Interviewer: The target is disease resistance protein RPM1 from Vigna, possibly just one domain of it: MDSLKGALGGNPCLRSLWIGKMDAECFPNEGLLPLSLTSLAISHCRNLKELDYKGLHQLSSLKTLSLCLCSNLQCLPEEGLPKSVSYLEIGECPLLKERCQKEGGKDWKKIAHIVTVKIW

The starting design is an 89-residue minibinder: DFWFFLEYDNNLIFVYEEDDKEFVFHFEKDKKTGKWKLISGYLNGKKVKEAKLYSKDGKTIIKASFDNKKYVFEYDKGKHEFNVSEIEN

Here is the predicted structure of the unmutated complex.
């Protein structure tokens, strides 16, 4: 995490971030990600249990969100995702997949407006 | 292990951490040729001998040489797979 924080602080105009095997249980901390970010991909983060709305809601440029192979990721933020998100991928996230099902999923209302949703 | 890629404009920064090893690479894409040029590369603060970044079969591949070892980092964005190989020279 220190290397990530250092790299983000040095690159405030960042457009894309792809992270794998991060050891955090909650991500991202408020103010961690630059407002310029358009694409965020998180994969193989086995300890990640939740996404922090306080760290996401300010990302008004975020278009693409990909969450893959995060086996303990339980749900989307109660407040939803940034309104700018137009492409959402959820792959091999069994807990989140169940919650995002169109029929009966508790989180479906949080993603029903997104142009492209790919769940696998 | 822990890794991330940062990208903006024609710049790519790659960091990979495993045990007591920290790899940090910075590549810049040449607009005329489309090829990536190594700007800087380090293993635990020691400068790489050489490193290359290229795409093959939908994968991003970084090959780097340090002392008597070669490292190959492969990222398949479509399959969300990341692999690291170490080869003795």
């Amino acid at each position: 995490m220190d290397s990530l924080k250092g790299a983000l602080g040095g690159n405030p105009c960042l457009r894309s971030l792809w992270i794998g095997k991060m050891d955090a249980e909650c991500f991202p901390n408020e103010g961690l990600l630059p407002l310029s970010l358009t694409s965020l991909a998180i994969s193989h983060c086995r300890n990640l249990k939740e996404l922090d709305y306080k760290g996401l809601h300010q990302l008004s440029s975020l278009k693409t969100l990909s969450l893959c192979l995060c086996s303990n990721l339980q749900c989307l933020p109660e407040e939803g995702l940034p309104k700018s998100v137009s492409y959402l991928e959820i792959g091999e996230c069994p807990l989140l997949k169940e919650r995002c099902q169109k029929e009966g999923g508790k989180d479906w209302k949080k993603i029903a407006h997104i142009v492209t949703v790919k769940i696998w | 292990d822990f890794w991330f890629f940062l990208e903006y404009d024609n710049n790519l920064i790659f960091v990979y951490e495993e045990d007591d090893k920290e790899f940090v690479f910075h590549f810049e894409k040449d607009k005329k040729t489309g090829k990536w040029k190594l700007i800087s590369g380090y293993l635990n603060g020691k400068k790489v001998k050489e490193a290359k970044l290229y795409s093959k079969d939908g994968k991003t591949i970084i090959k780097a040489s340090f002392d008597n070892k070669k490292y190959v980092f492969e990222y398949d964005k479509g399959k969300h797979e990341f692999n690291v190989s170490e080869i003795e020279n």

How does it sit?

Designer: Its first strand pairs with the target's strand from R15 to G20, while binder F2, F4 and L6 cover a largely hydrophobic surface beside it. Binder E17 hydrogen-bonds to target S3, and binder H80 rests against target C68 and W120. All structures here, and all verdicts on binding, are computed rather than measured.

Interviewer: If Y8F were the only substitution in the binder, would binding stay the same?

Designer: Yes, it is predicted to. Removing the hydroxyl costs a hydrogen bond to target N11, but the ring still lies against N11 and L14, so the bond seems dispensable. The start remains the working design.

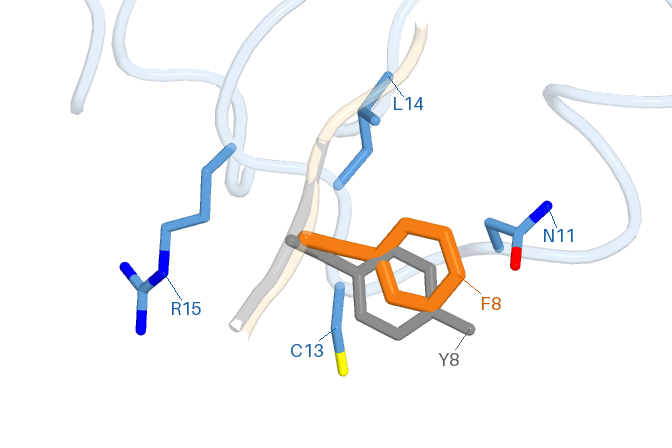
Y8F near target N11, C13, L14 and R15, with the old side chain gray, the new one orange and target residues blue. The close-ups each come from a single predicted structure, whose polar contacts are dashed; the text counts only contacts that most of the models share.

Interviewer: Where does Y42F land relative to it?

Designer: On par in the predictions, so it is not kept. Neither ring, on the binder's fourth strand, makes steady contact with the target. Binder H80 loses a backbone hydrogen bond to target H44, at no evident cost.

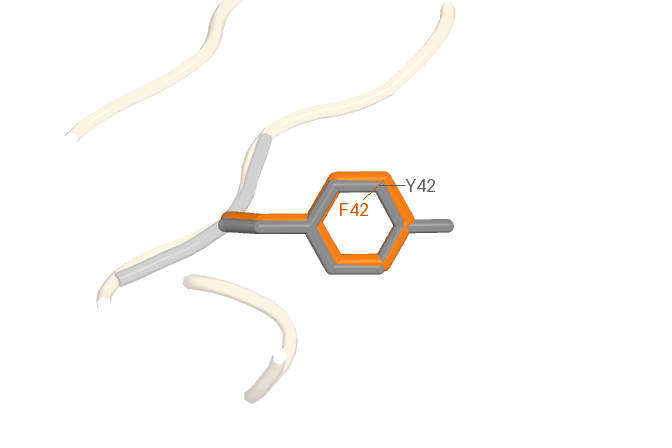
Y42F, with no target residue close enough to draw.

Interviewer: Does L6M weaken the interaction?

Designer: No, the modelled interaction tightens, and L6M enters the working design. Leucine touches target A7, L14 and L17; methionine keeps A7 and L14 and trades L17 for N11. It may fit this hydrophobic patch better, though the contacts alone don't show why.

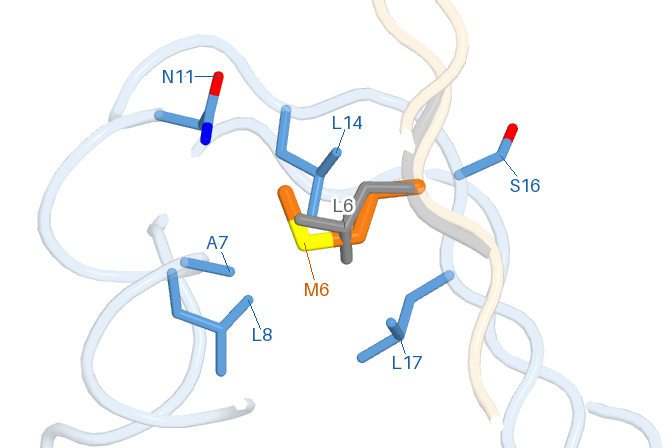
L6M among target A7, L8, N11, L14, S16 and L17.

Interviewer: With W3Y/Y8N added, would binding hold steady?

Designer: Yes, it is expected to, and the pair is left out. Binder W3 covers target W18, I19 and G20. Tyrosine keeps the backbone bond to G20, leans on G20 and K21, and hydrogen-bonds to S43. Binder N8 gives up the tyrosine's hold on target N11 and only grazes C13, L14 and R15. A gain at one site could mask a loss at the other.

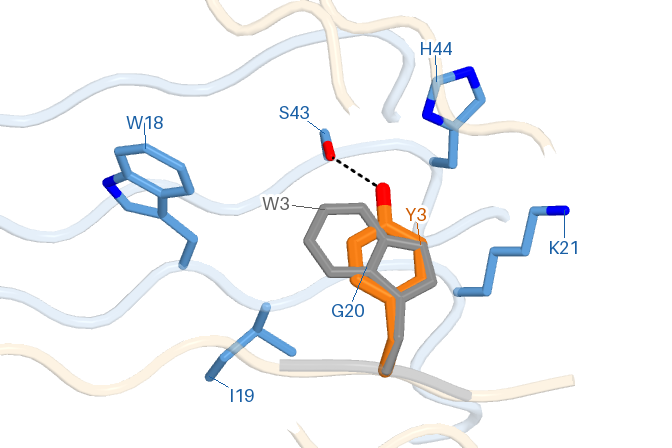
W3Y beside target W18, I19, G20, K21, S43 and H44.

Interviewer: How does E17K compare with the working design?

Designer: Its predicted binding is weaker, so glutamate stays. On the binder's second strand, E17 hydrogen-bonds to target S3, whereas lysine finds no lasting partner.

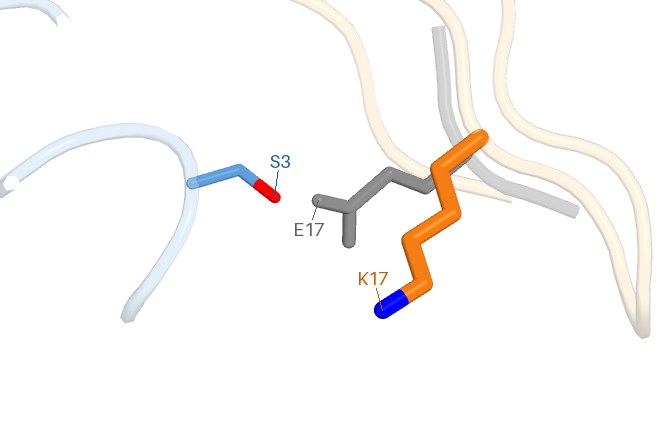
E17K near target S3.

Interviewer: Does E17A weaken the interaction?

Designer: Yes, in the model it does, and it is dropped. Alanine cannot bond to target S3 either, and as with lysine, binder F2 and E7 slip off target L4 and W18. That suggests the trouble is lost contact more than lysine's positive charge.

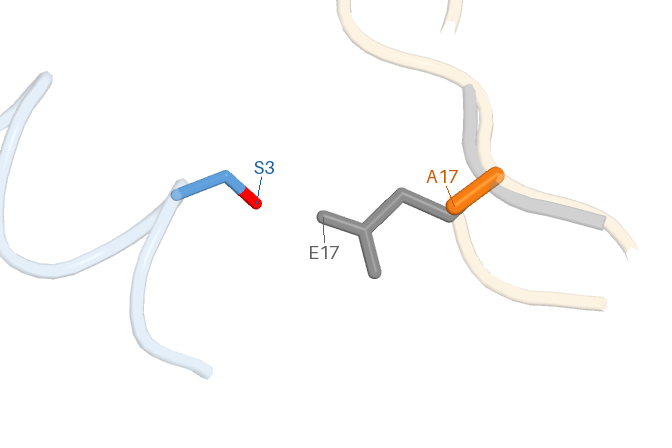
E17A near target S3.

Interviewer: If Y8F were the only change, now alongside M6, would binding be the same?

Designer: Yes, the prediction is level again, so it is not adopted. The ring keeps target N11 and L14 without the hydrogen bond, and binder K77 settles against target W18.

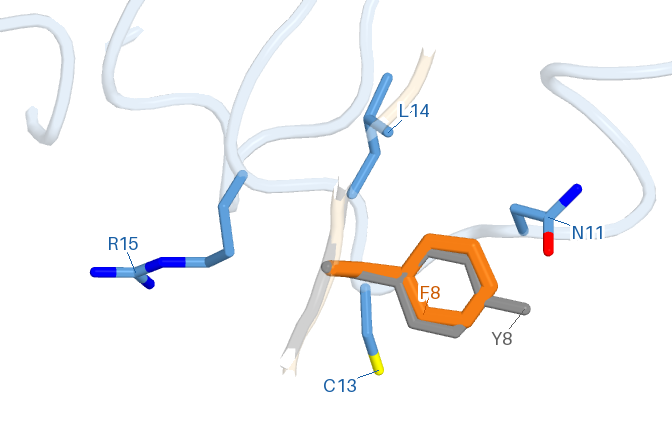
Y8F near target N11, C13, L14 and R15.

Interviewer: Where does H80W land?

Designer: Far below the working design in predicted binding, and it is discarded. On the binder's eighth strand, histidine touches target C68 and W120 and by now hydrogen-bonds to E89. Tryptophan holds none of these. Its fused rings may be too bulky for the site.

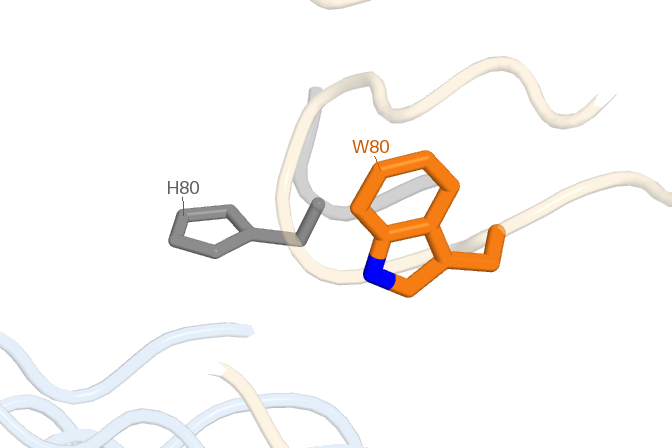
H80W, with the old binder laid onto the new pose and no target residue close enough to draw.

Interviewer: Does W3N loosen the interaction?

Designer: Yes, sharply by prediction, so tryptophan stays. The model can no longer place the binder reliably. A small polar amide probably cannot replace the broad ring over target W18, I19 and G20.

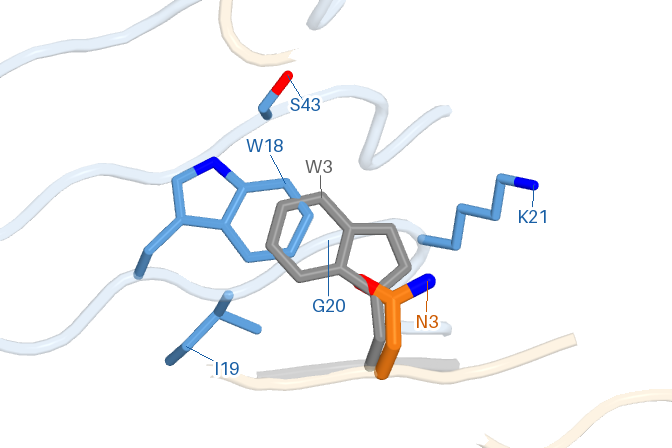
W3N with target W18, I19, G20, K21 and S43.

Interviewer: Would E7V/E17Y leave binding unchanged?

Designer: Yes, as computed, and neither is kept. Binder V7 preserves the backbone bonds to target R15 and S16 and the contact with W18. Binder Y17 hydrogen-bonds to target S3 and also rests against it. This hints that the bond matters more than the negative charge, although Y17 is not tested alone.

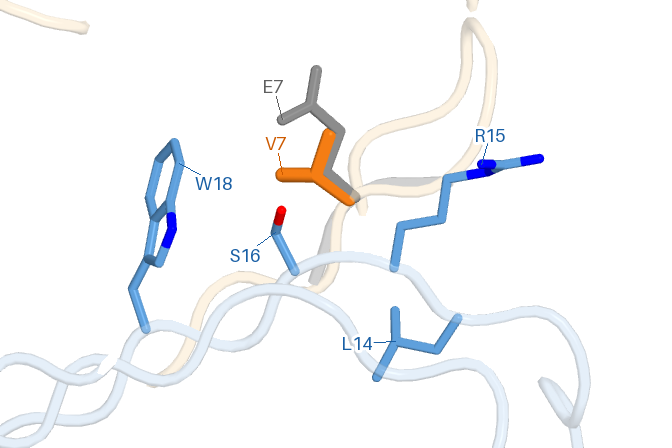
E7V beside target L14, R15, S16 and W18.

Interviewer: Where does W3L fall?

Designer: Far below the working design in the predictions, so it goes no further. Leucine keeps the backbone bond to target G20 and touches W18, G20 and K21, but loses I19. Binder M6 and E7 also lose target N11 and W18. Hydrophobicity alone appears insufficient here.

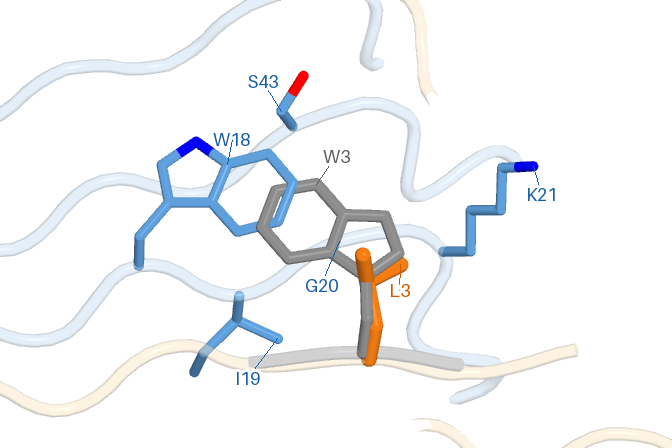
W3L with target W18, I19, G20, K21 and S43.

Interviewer: Does D9N weaken the interaction?

Designer: No, the modelled interaction is essentially unaffected, and D9 stays. In the loop after the binder's first strand, aspartate only brushes target R15 and asparagine has no steady contact, so the charge seems to contribute little.

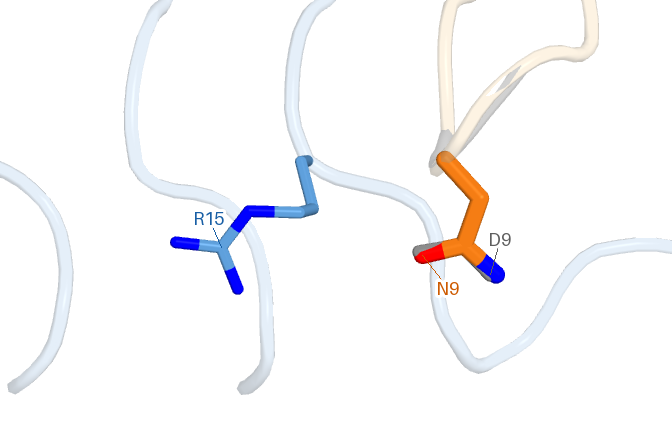
D9N near target R15.

Interviewer: If M6I were the only difference, would binding hold?

Designer: Yes, it is expected to, and methionine is retained. Isoleucine keeps target A7 and L14 and exchanges N11 for L8 and L17. The patch evidently accepts more than one hydrophobic shape, and the N11 contact looks optional.

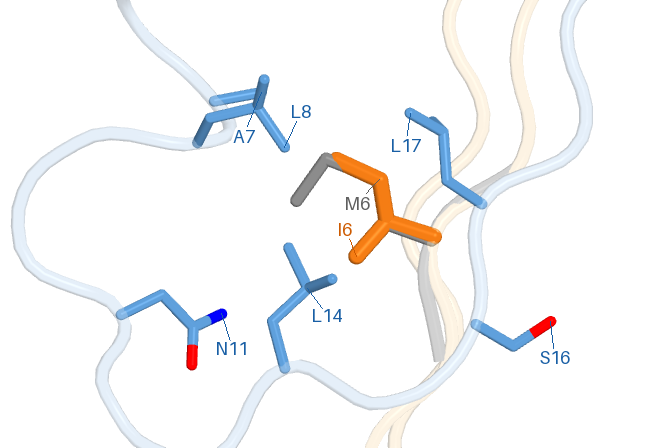
M6I among target A7, L8, N11, L14, S16 and L17.

Interviewer: And where does W3V land?

Designer: Far lower in computed binding, so it is set aside. Valine keeps the backbone bond and touches target W18 and G20, but misses I19. Of the replacements here, only tyrosine, paired with Y8N, holds level, which points to a need for an aromatic ring.

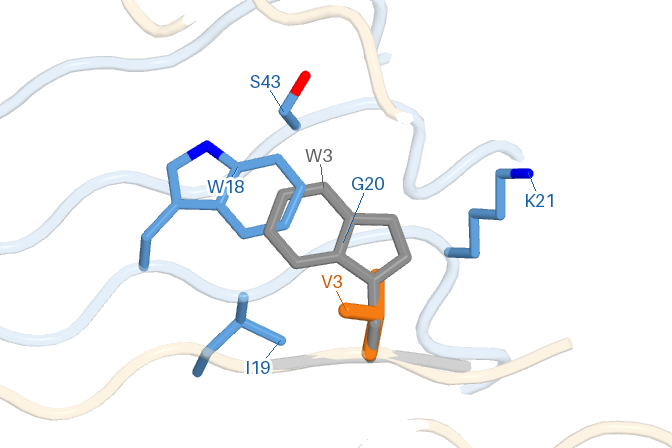
W3V with target W18, I19, G20, K21 and S43.

Interviewer: Does F2V weaken the interaction?

Designer: Yes, the predicted loss is large, and F2 stays. Phenylalanine spans target L4, I19 and M22, while valine reaches only K21 and M22. Binder F4, M6 and E7 lose contacts too, so the ring may help seat the whole strand.

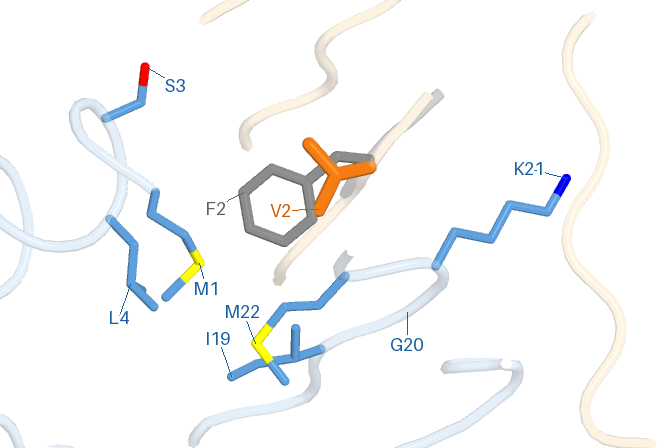
F2V among target M1, S3, L4, I19, G20, K21 and M22.

Interviewer: With H80Y as the only change, would binding stay the same?

Designer: No, it is predicted to increase, and H80Y joins L6M in the working design. Tyrosine keeps histidine's contacts with target C68 and W120 and the hydrogen bond to E89. It adds contacts with W18, S43 and S66, plus a backbone bond to H44. A longer single ring with a polar tip seems to suit this partly polar surface, where tryptophan does not settle.

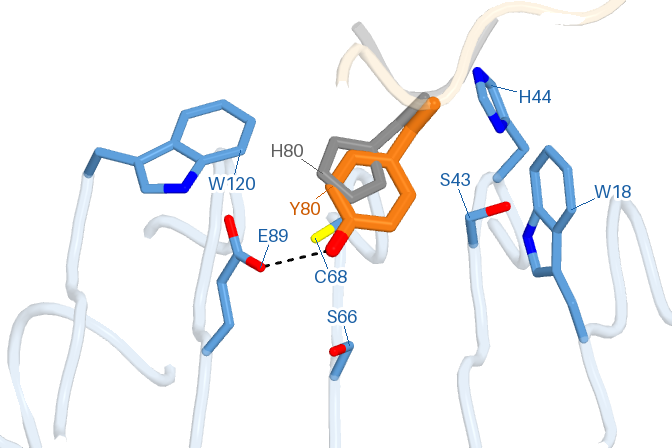
H80Y among target W18, S43, H44, S66, C68, E89 and W120.

Interviewer: Where does Y8F/D9P land?

Designer: Above the working design in predicted binding, so both are carried forward. Binder F8 loses the hydrogen bond to target N11 but touches N11, C13 and L14. Binder P9 skims target R15, where aspartate now has no steady contact. Proline might stiffen the loop, but although Y8F alone is neutral in earlier designs, neither substitution is isolated in this one.

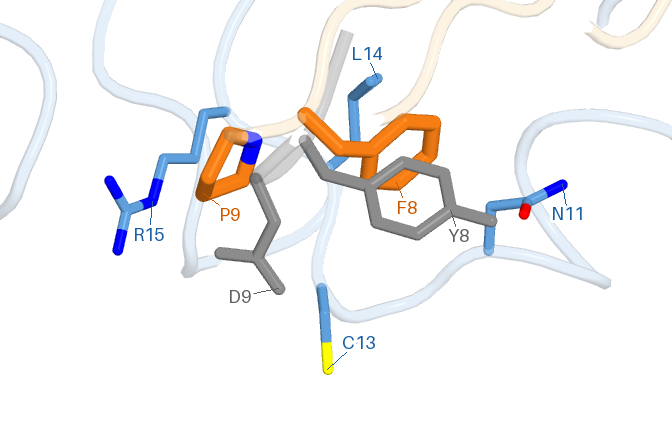
Y8F/D9P near target N11, C13, L14 and R15.

Interviewer: Does K49Y weaken the interaction?

Designer: No, the predicted interaction is essentially unchanged, and it is not kept. Neither side chain, on the binder's fifth strand, steadily engages the target.

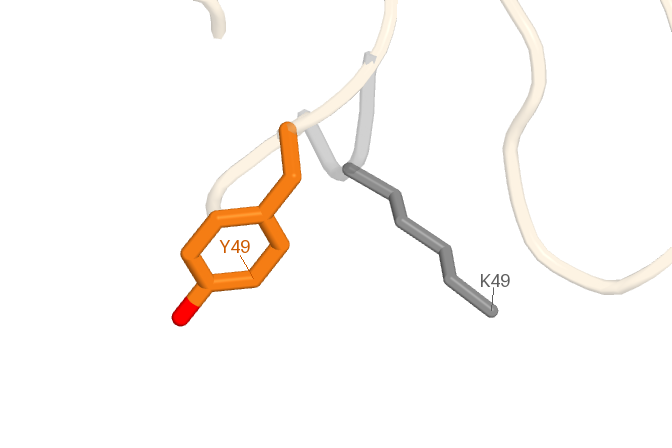
K49Y, with no target residue close enough to draw.

Interviewer: Which design comes out best overall?

Designer: The one carrying L6M/Y8F/D9P/H80Y, with a confidently modelled interface and predicted binding far above the start: DFWFFMEFPNNLIFVYEEDDKEFVFHFEKDKKTGKWKLISGYLNGKKVKEAKLYSKDGKTIIKASFDNKKYVFEYDKGKYEFNVSEIEN

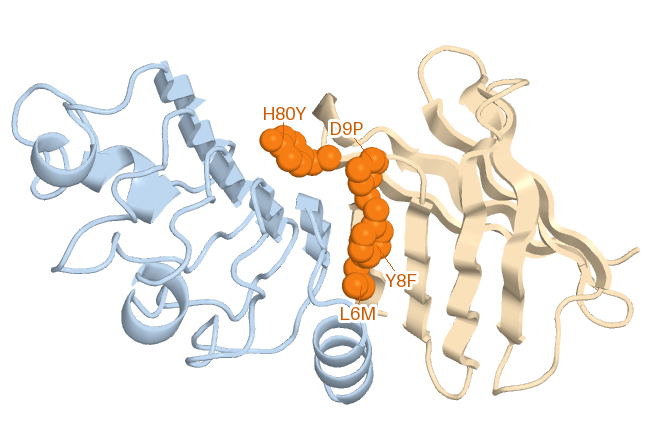
The final complex, target pale blue and binder pale orange, with side chains that differ from the start as orange spheres.

Interviewer: What does this target want from a binder?

Designer: The predictions favor a strand paired with target R15 to G20, with large aromatics at binder positions 2 and 3: phenylalanine over target L4, I19 and M22, and tryptophan, or perhaps tyrosine, by W18 and G20. Binder F4 and F5 contact the target too, but are never varied. Position 6 does best with methionine or isoleucine against target A7 and L14, and F8 with P9 is favored as a pair.

Beyond that strand, the predictions favor a hydrogen-bonding partner for target S3 at binder position 17, and tyrosine at 80, reaching target S66, C68, E89 and W120. They disfavor valine at 2, smaller nonaromatic side chains at 3, lysine or alanine at 17, and tryptophan at 80.